# Side-chain swaps in a minibinder against a CheW-like domain

The target was a CheW-like domain-containing protein from Cyanophyceae.

Target sequence: MVLKTRRRRQPQPVVMEQFLTFLIRQEQFAVPMAQANRVIPLPPIYGDRSRRGVGLVNHGDREILVIEIGRCLFAEPLSAAETEKLKFLLILQPDLAGEWLGFPLVDPPIIERVPQDHIHPIPKNYLHWGNIHHVSSLMVSSTNDPNLPPIFIVDVPQVLASLKTL

Starting binder sequence: MLTEEEKYEEFLEYLKENDPDFYDFFEGVKENADTEQGKKLLEVFEELFNERKEEYFKEKEKEQ

Backbone model:
């Protein structure tokens, strides 16, 4: 038996989730905070980067696979001008095989807390219209303003799977 | 009552227990703050850290 207290008209706690949000071109994307490890300045990239938008960086004792995430999300390479603006690296938690993955970004990501009921399935025709790939859900910002554009939650497993087929 | 240093340490312990993802993320930003861009990252995330610290102590006062 739980004693109710009457302080407000909606005292029930809302389950909040945290995301790192970032902008690519004119679209907002997000990764759950639980899938992120840290953000660092982008180290020099080496390896076979120019062919597939995939390279390597060293950070501490780790080798991190760097994926040009905009290429995956928009299904086309970033321009040289866009690539030159990449200054930060979002490092993800390692996958099941222990592989470290990173997404280069232009700006530091923003941390957002949103209620779970702000996260919605993507309408099937929406992805076709926007030409955006490898996203699993839409997120409305914490302000719950319906006039703000939605934020696409990245499907990291699908991104990884897409690289293996190339 | 509490000094700013004591508030900082209390909030860090609160984060460690209640928001470990943010705690670990912020520690990582601090560890990499030795370059100009790393210091820029620290400035950005320190603003958020301080905002959440203020929220924490504001809510704690309501419990009194």
């Amino acid at each position: 038996m739980v004693l109710k207290t009457r302080r407000r008209r909606q005292p029930q706690p809302v389950v909040m989730e945290q995301f790192l949000t970032f902008l690519i071109r004119q679209e907002q994307f997000a990764v759950p905070m639980a899938q992120a490890n840290r953000v660092i300045p982008l180290p020099p990239i080496y390896g076979d980067r120019s062919r597939r938008g995939v390279g390597l960086v060293n950070h501490g004792d780790r080798e991190i696979l760097v994926i040009e995430i905009g290429r995956c999300l928009f299904a086309e390479p970033l321009s040289a001008a866009e690539t030159e603006k990449l200054k930060f690296l979002l490092i993800l938690q390692p996958d099941l095989a222990g592989e470290w993955l990173g997404f280069p970004l232009v700006d530091p990501p923003i941390i957002e807390r949103v209620p779970q009921d702000h996260i919605h399935p993507i309408p099937k025709n929406y992805l076709h219209w926007g030409n955006i790939h490898h996203v699993s859900s839409l997120m409305v910002s914490s302000t719950n303003d319906p006039n703000l554009p939605p934020i696409f939650i990245v499907d990291v497993p699908q991104v990884l799977a897409s690289l293996k087929t190339l | 009552m509490l000094t700013e240093e004591e508030k900082y340490e209390e909030f860090l312990e609160y984060l460690k227990e209640n928001d470990p993802d943010f705690y670990d993320f912020f520690e990582g930003v601090k560890e990499n703050a030795d370059t100009e861009q790393g210091k820029k990252l620290l400035e950005v995330f320190e603003e958020l850290f301080n905002e959440r610290k203020e929220e924490y102590f504001k809510e704690k006062e309501k419990e009194q």

All structures were computed, and every change in binding reflects a model's judgement of the interface, not a measurement.

## 1. F22->M

The starting sequence served as the first working design. F22->M replaced a phenylalanine in the binder's second helix that rested against the target's I111. The variant was predicted to bind far worse and was dropped. It could not be placed reliably on the target. Methionine is also hydrophobic, so the site may have depended on the flat, rigid shape of the ring.

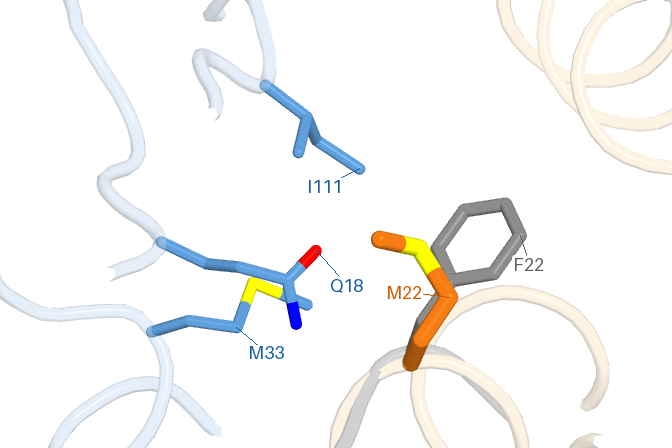
F22->M near the target's Q18, M33 and I111, with the old side chain gray, the new one orange and target residues blue. Here and below, any dashes link polar atoms that lie close in one sampled model; the discussion ignores those that don't recur across predictions.

## 2. D19->R/F45->T

The binder's loop residue D19 hydrogen-bonded to the target's Q18, while F45, in the third helix, lay against the target's P109 and I111. With D19->R/F45->T, computed binding went down sharply, and the pair was discarded. No dependable complex emerged. Either the charge reversal or the loss of a large nonpolar ring could have been responsible.

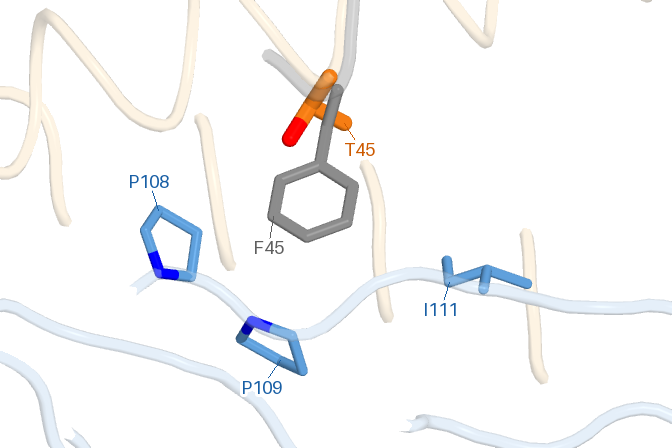
F45->T, overlaid on the earlier pose, with the target's P108, P109 and I111.

## 3. G38->Y

G38, in the binder's third helix, only grazed the target's P41. The swap G38->Y was expected to hurt badly and was not kept. The binding arrangement became uncertain, perhaps because a space that suited glycine had no room for an aromatic ring.

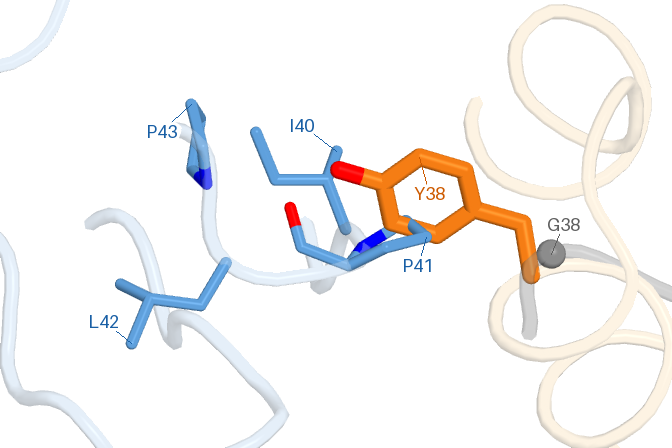
G38->Y, overlaid on the earlier pose, beside the target's I40, P41, L42 and P43.

## 4. F25->K

F25 reached from the binder's second helix across the target's L20, M33, R38, V39 and I111. Computed binding fell steeply with F25->K, so the working design stood. The model found no convincing placement. Lysine would have brought a positive charge into a mostly nonpolar patch beside the target's R38, which was probably costly.

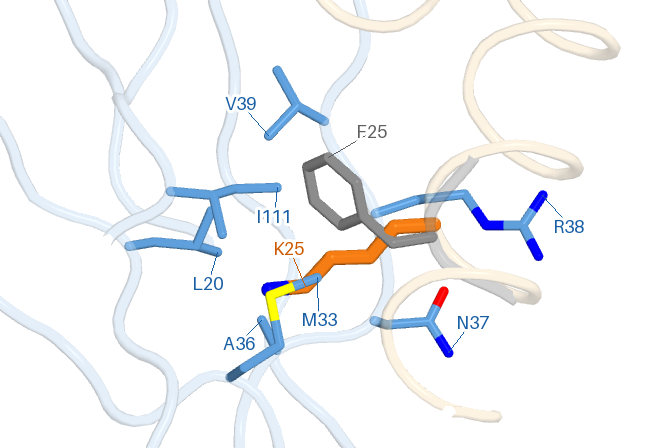
F25->K, overlaid on the earlier pose, among the target's L20, M33, R38, V39 and I111.

## 5. D21->N

D21->N removed the charge from a residue early in the binder's second helix that touched the target's A34. This variant was predicted to bind much worse and was set aside. Its position on the target was unresolved, and contact with an alanine does not explain such sensitivity. Aspartate often stabilizes the first turn of a helix, so the effect may have arisen within the binder.

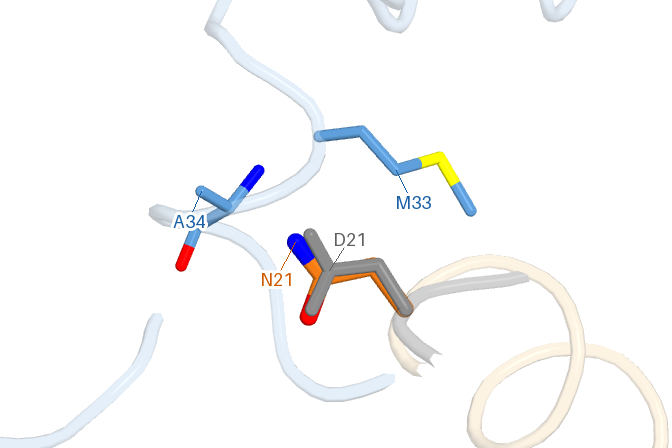
D21->N, overlaid on the earlier pose, next to the target's M33 and A34.

## 6. F22->H

F22->H put a smaller, more polar ring where the binder's phenylalanine met the target's I111. The swap was expected to hurt severely, and F22 stayed. No trustworthy complex was obtained. Taken with the methionine variant, this suggested that the position needed both a ring and a nonpolar surface.

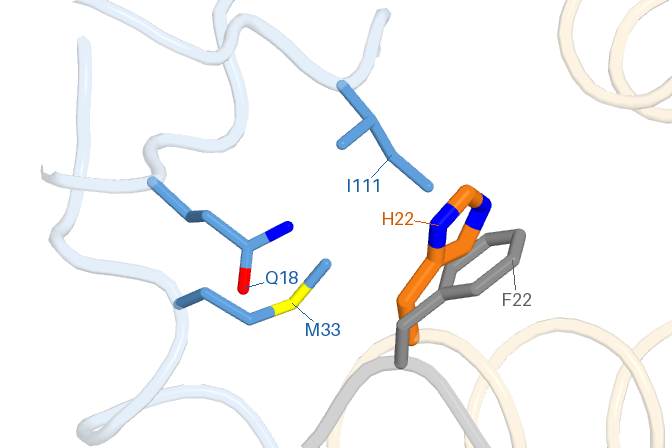
F22->H with the target's Q18, M33 and I111.

## 7. G28->D

In the binder's second helix, G28 made only glancing contact with the target's R38. After G28->D, computed binding went far down, and the swap was abandoned. The variant had no well-defined pose. Although aspartate can pair with arginine, the helix may have passed too close to the target to admit this side chain.

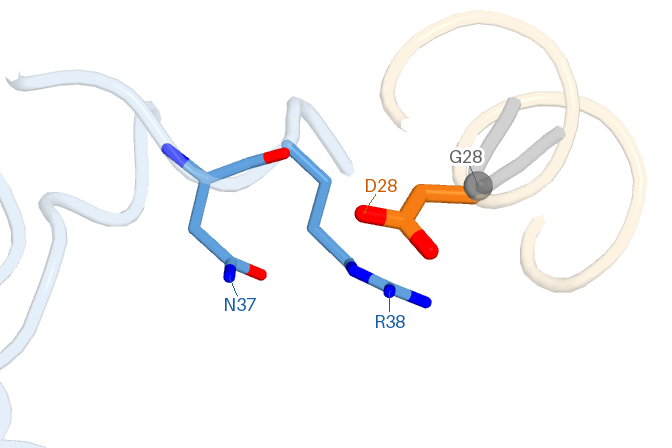
G28->D, overlaid on the earlier pose, near the target's N37 and R38.

## 8. Q37->R

The binder's Q37, in the third helix, leaned on the target's P41. The Q37->R variant was predicted to bind far worse, leaving the working design unchanged. It could not be positioned with confidence. A long, positive side chain may have been unwelcome so near the target's K87.

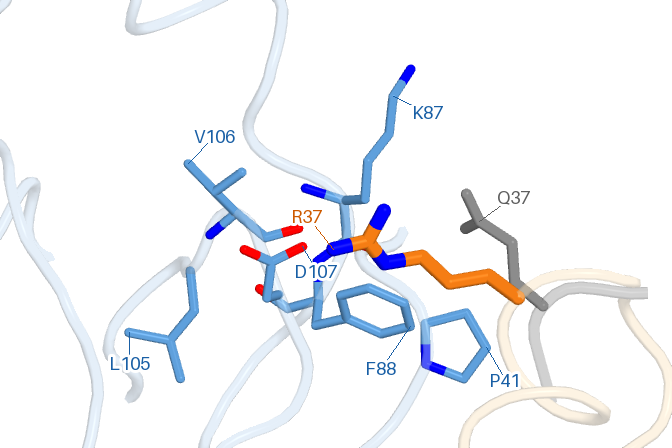
Q37->R, overlaid on the earlier pose, with the target's P41, K87, F88 and D107.

## 9. Q37->E

Q37->E gave the same binder position, against the target's P41, a negative charge with little change in size. Computed binding went up greatly, and the variant became the working design. E37 touched the target's F88 as well as P41, and the binder's K40 gained a salt bridge to the target's D107. Since glutamate made no salt bridge to the target itself, it may have helped indirectly, by settling this end of the helix into place.

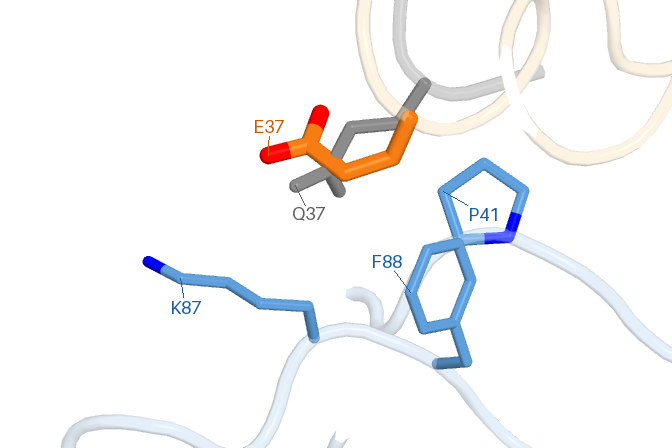
Q37->E beside the target's P41, K87 and F88.

## 10. D19->Q/E37->A

D19->Q/E37->A altered the binder's hydrogen-bond partner for the target's Q18 and shortened the side chain lying on the target's P41 and F88. Together the swaps were expected to hurt greatly, and neither was retained. The modelled complex was unreliable. Alanine could have lost the reach to F88, or glutamine could have disturbed the binder's loop, but the effects could not be separated.

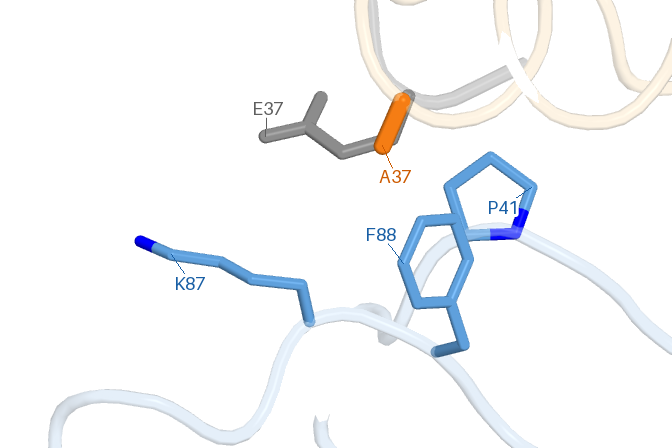
E37->A, overlaid on the earlier pose, with the target's P41, K87 and F88.

## 11. L41->Q

L41, in the binder's third helix, nestled among the target's V39, I40, P41, F88 and P108. L41->Q was predicted to bind far worse, so leucine remained. Glutamine hydrogen-bonded to the backbone of V39 and still touched V39, F88 and P108, but no longer I40 or P41. The binder's K40 also lost the target's P108, and its F45 lost V39 and P109. The new hydrogen bond apparently could not repay the cost of placing a polar group in a hydrophobic hollow.

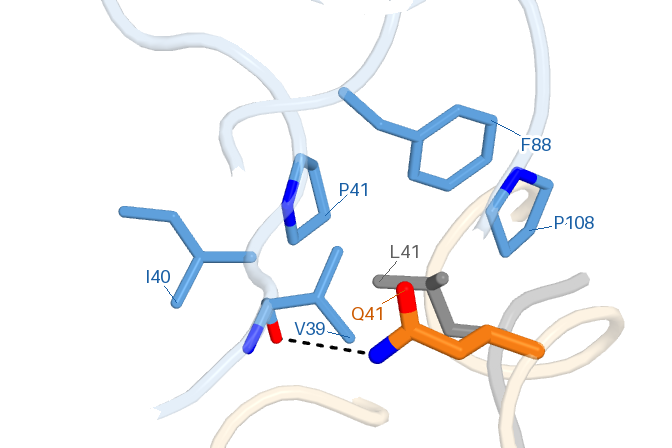
L41->Q among the target's V39, I40, P41, F88 and P108.

## 12. F45->I

The binder's F45 spanned the target's V39, P109 and I111 in the working design. F45->I sent computed binding sharply down and was rejected. Isoleucine reached only I111, although the binder's F22 picked up the target's M33. The shorter, branched side chain probably could not cover the surface that the ring had bridged.

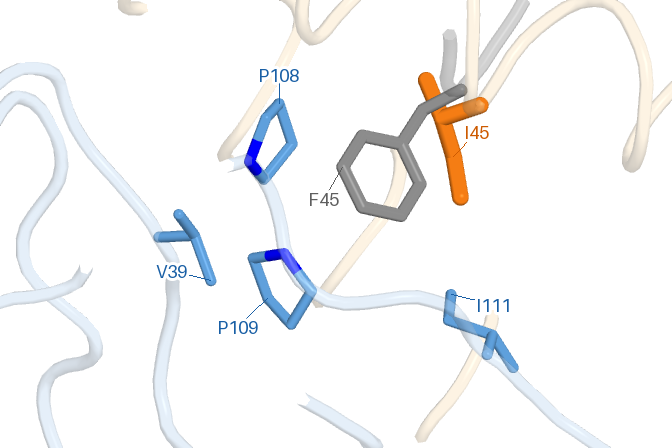
F45->I with the target's V39, P108, P109 and I111.

## 13. L48->Y/K58->E

L48->Y/K58->E changed the binder's third helix at L48, which touched the target's I111, and at K58, which had no lasting target contact. The variant was predicted to bind better and became the working design, carrying both swaps forward.

Y48 kept I111, lay against the target's R113 and hydrogen-bonded to its Q18, while E58 made no stable contact. Elsewhere, the binder's F45 gained the target's L20 and its E51 formed a salt bridge with R113. The binder's F25 lost I111, and its K40 lost the salt bridge to D107. Tyrosine plausibly suited this border between nonpolar and polar surface, but a contribution from the charge reversal at 58 could not be excluded.

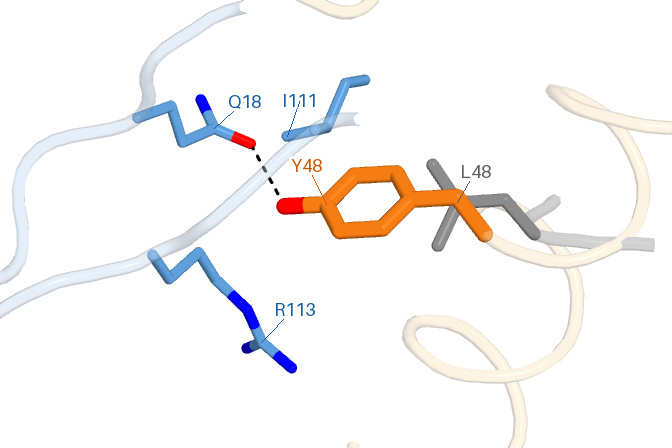
L48->Y with the target's Q18, I111 and R113.

## 14. F25->I

By this stage the binder's F25 touched the target's L20, M33, A36, N37, R38 and V39. F25->I was expected to help and was adopted into the working design. Isoleucine retained only M33 and A36. The binder's F22 gained the target's M33 and its K40 gained F88, while contacts from the binder's K40 to P108 and F45 to P109 disappeared, as did the salt bridge from its E31 to R38. With so much lost, the contacts alone did not explain the gain. A compact side chain may have let the helices seat better while keeping the nonpolar character that lysine lacked.

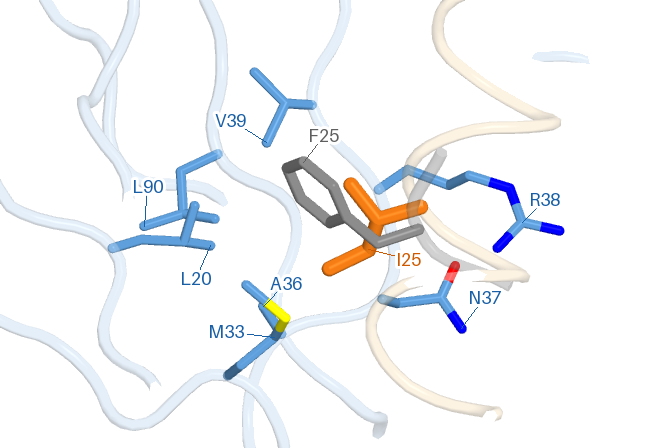
F25->I among the target's L20, M33, A36, N37, R38 and V39.

## 15. E55->S

E55, late in the binder's third helix, formed a salt bridge with the target's R113. Computed binding held about level with E55->S, and the working design kept its glutamate. Serine made no persistent contact with the target. The bridge therefore seemed to contribute little, as is common for ion pairs exposed to water.

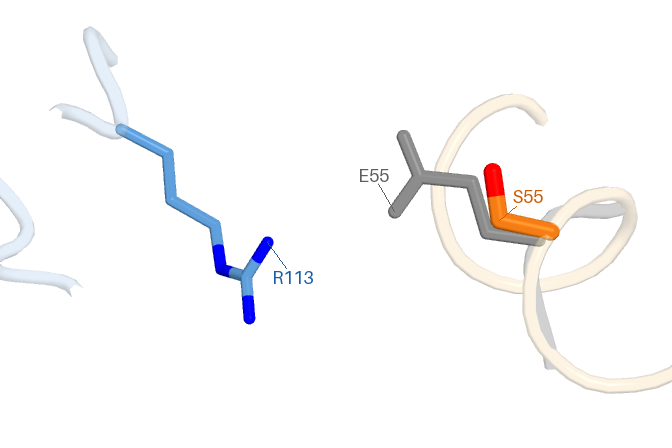
E55->S near the target's R113.

## 16. E37->R/E59->D

In the binder's third helix, E37 rested on the target's P41 and F88, whereas E59 had no regular partner on the target. E37->R/E59->D was predicted to bind much worse and went no further. No credible pose was found. Arginine at 37 was the likelier cause, having been harmful on its own earlier, although the second swap was not tested separately.

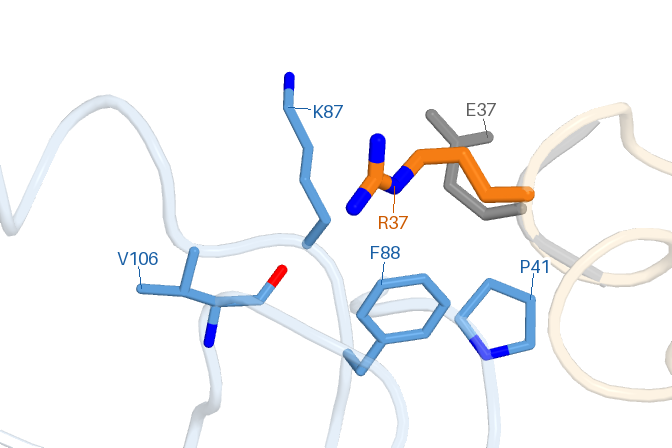
E37->R, overlaid on the earlier pose, with the target's P41, K87, F88 and V106.

## 17. V29->E/E63->D

V29->E/E63->D changed a valine in the binder's second helix that just brushed the target's V39, along with a terminal-region glutamate that had no sustained target contact. Computed binding went down, and the pair was not kept. E29 lay against V39 and hydrogen-bonded to its backbone, while D63 remained unengaged. Partly burying a charge at 29 may have cost more than the hydrogen bond returned, though this variant did not isolate that swap.

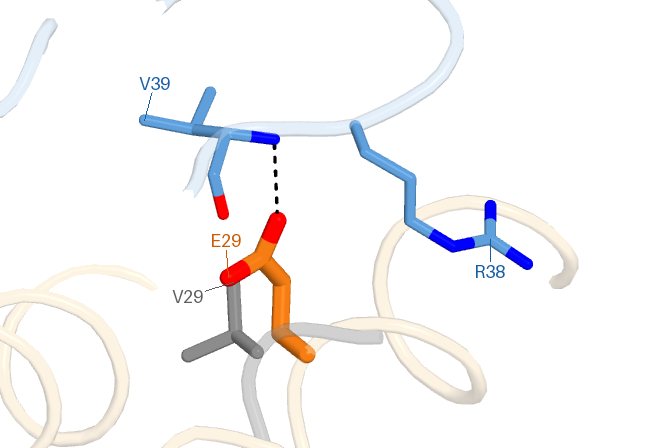
V29->E beside the target's R38 and V39.

## 18. E55->A

E55->A put a methyl side chain in place of the binder glutamate paired with the target's R113. The swap was expected neither to help nor to hurt appreciably, and E55 stayed. Like serine, alanine had no steady hold on the target, reinforcing the inference that this salt bridge was dispensable.

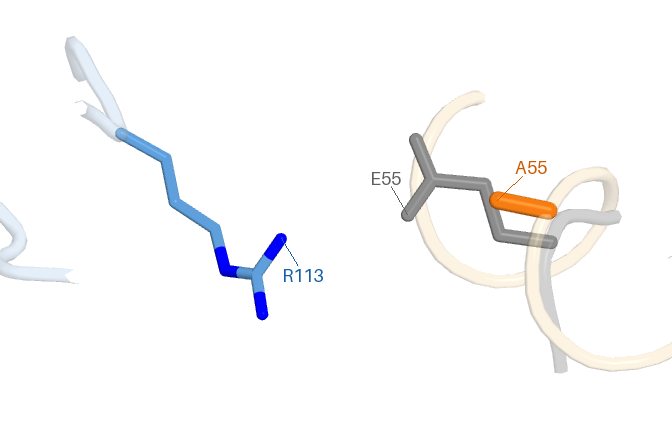
E55->A near the target's R113.

## 19. E37->Q

E37->Q restored the binder's original glutamine at the position touching the target's P41 and F88. The variant was predicted to bind about as well as the working design, which retained E37. Glutamine now reached both P41 and F88. The negative charge was thus apparently unnecessary in this background, despite the large earlier gain, perhaps because the intervening swaps supported the same seating of the helix.

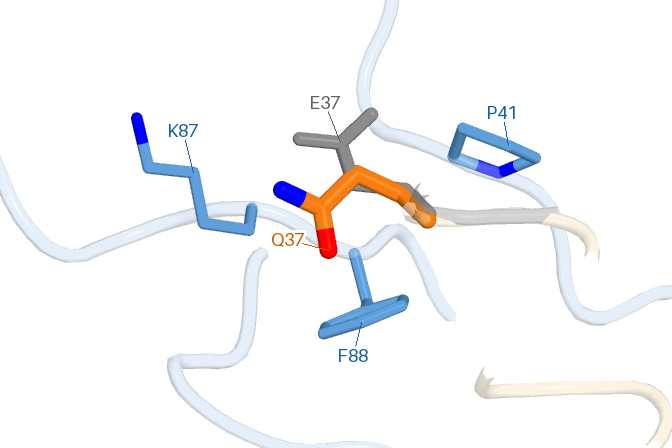
E37->Q beside the target's P41, K87 and F88.

## The final design and what the target favors

The best design was the one reached in variant 14, carrying F25->I/Q37->E/L48->Y/K58->E. It was predicted to bind far better than the starting design, with a confidently modelled interface.

Final binder sequence: MLTEEEKYEEFLEYLKENDPDFYDIFEGVKENADTEEGKKLLEVFEEYFNERKEEYFEEKEKEQ

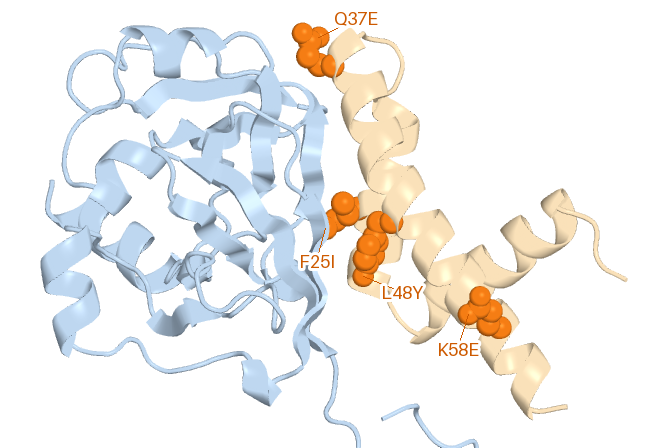
The whole final complex, with the target pale blue, the binder pale orange and the side chains that differ from the start as orange spheres.

The predictions favored a hydrophobic core of binder side chains fitted closely to the target. L41 filled the hollow formed by the target's V39, I40, P41, F88 and P108. F45 covered the target's L20, V39 and I111, and F22 met its M33 and I111, with phenylalanine preferred over the alternatives tried at both positions. At binder position 25, against the target's M33 and A36, compact isoleucine was favored over phenylalanine.

Around this core, the predictions favored glutamate or, in the final background, glutamine at binder position 37, over the target's P41 and F88. Tyrosine at 48, introduced together with E58, joined nonpolar contact with the target's I111 and packing against R113 to a hydrogen bond with Q18. The binder's D19 and R52 also bonded to Q18, although D19 was changed only in pairs and R52 never. Aspartate was preferred to asparagine at binder position 21, whereas the salt bridge from E55 to the target's R113 appeared optional.

The predictions argued against arginine at binder position 37, tyrosine or aspartate in place of the glycines at 38 and 28 respectively, and the polar or charged side chains tried at 22, 25, 41 and possibly 29. On this target, a snug nonpolar fit appeared to matter more than an added backbone hydrogen bond or a longer list of contacts.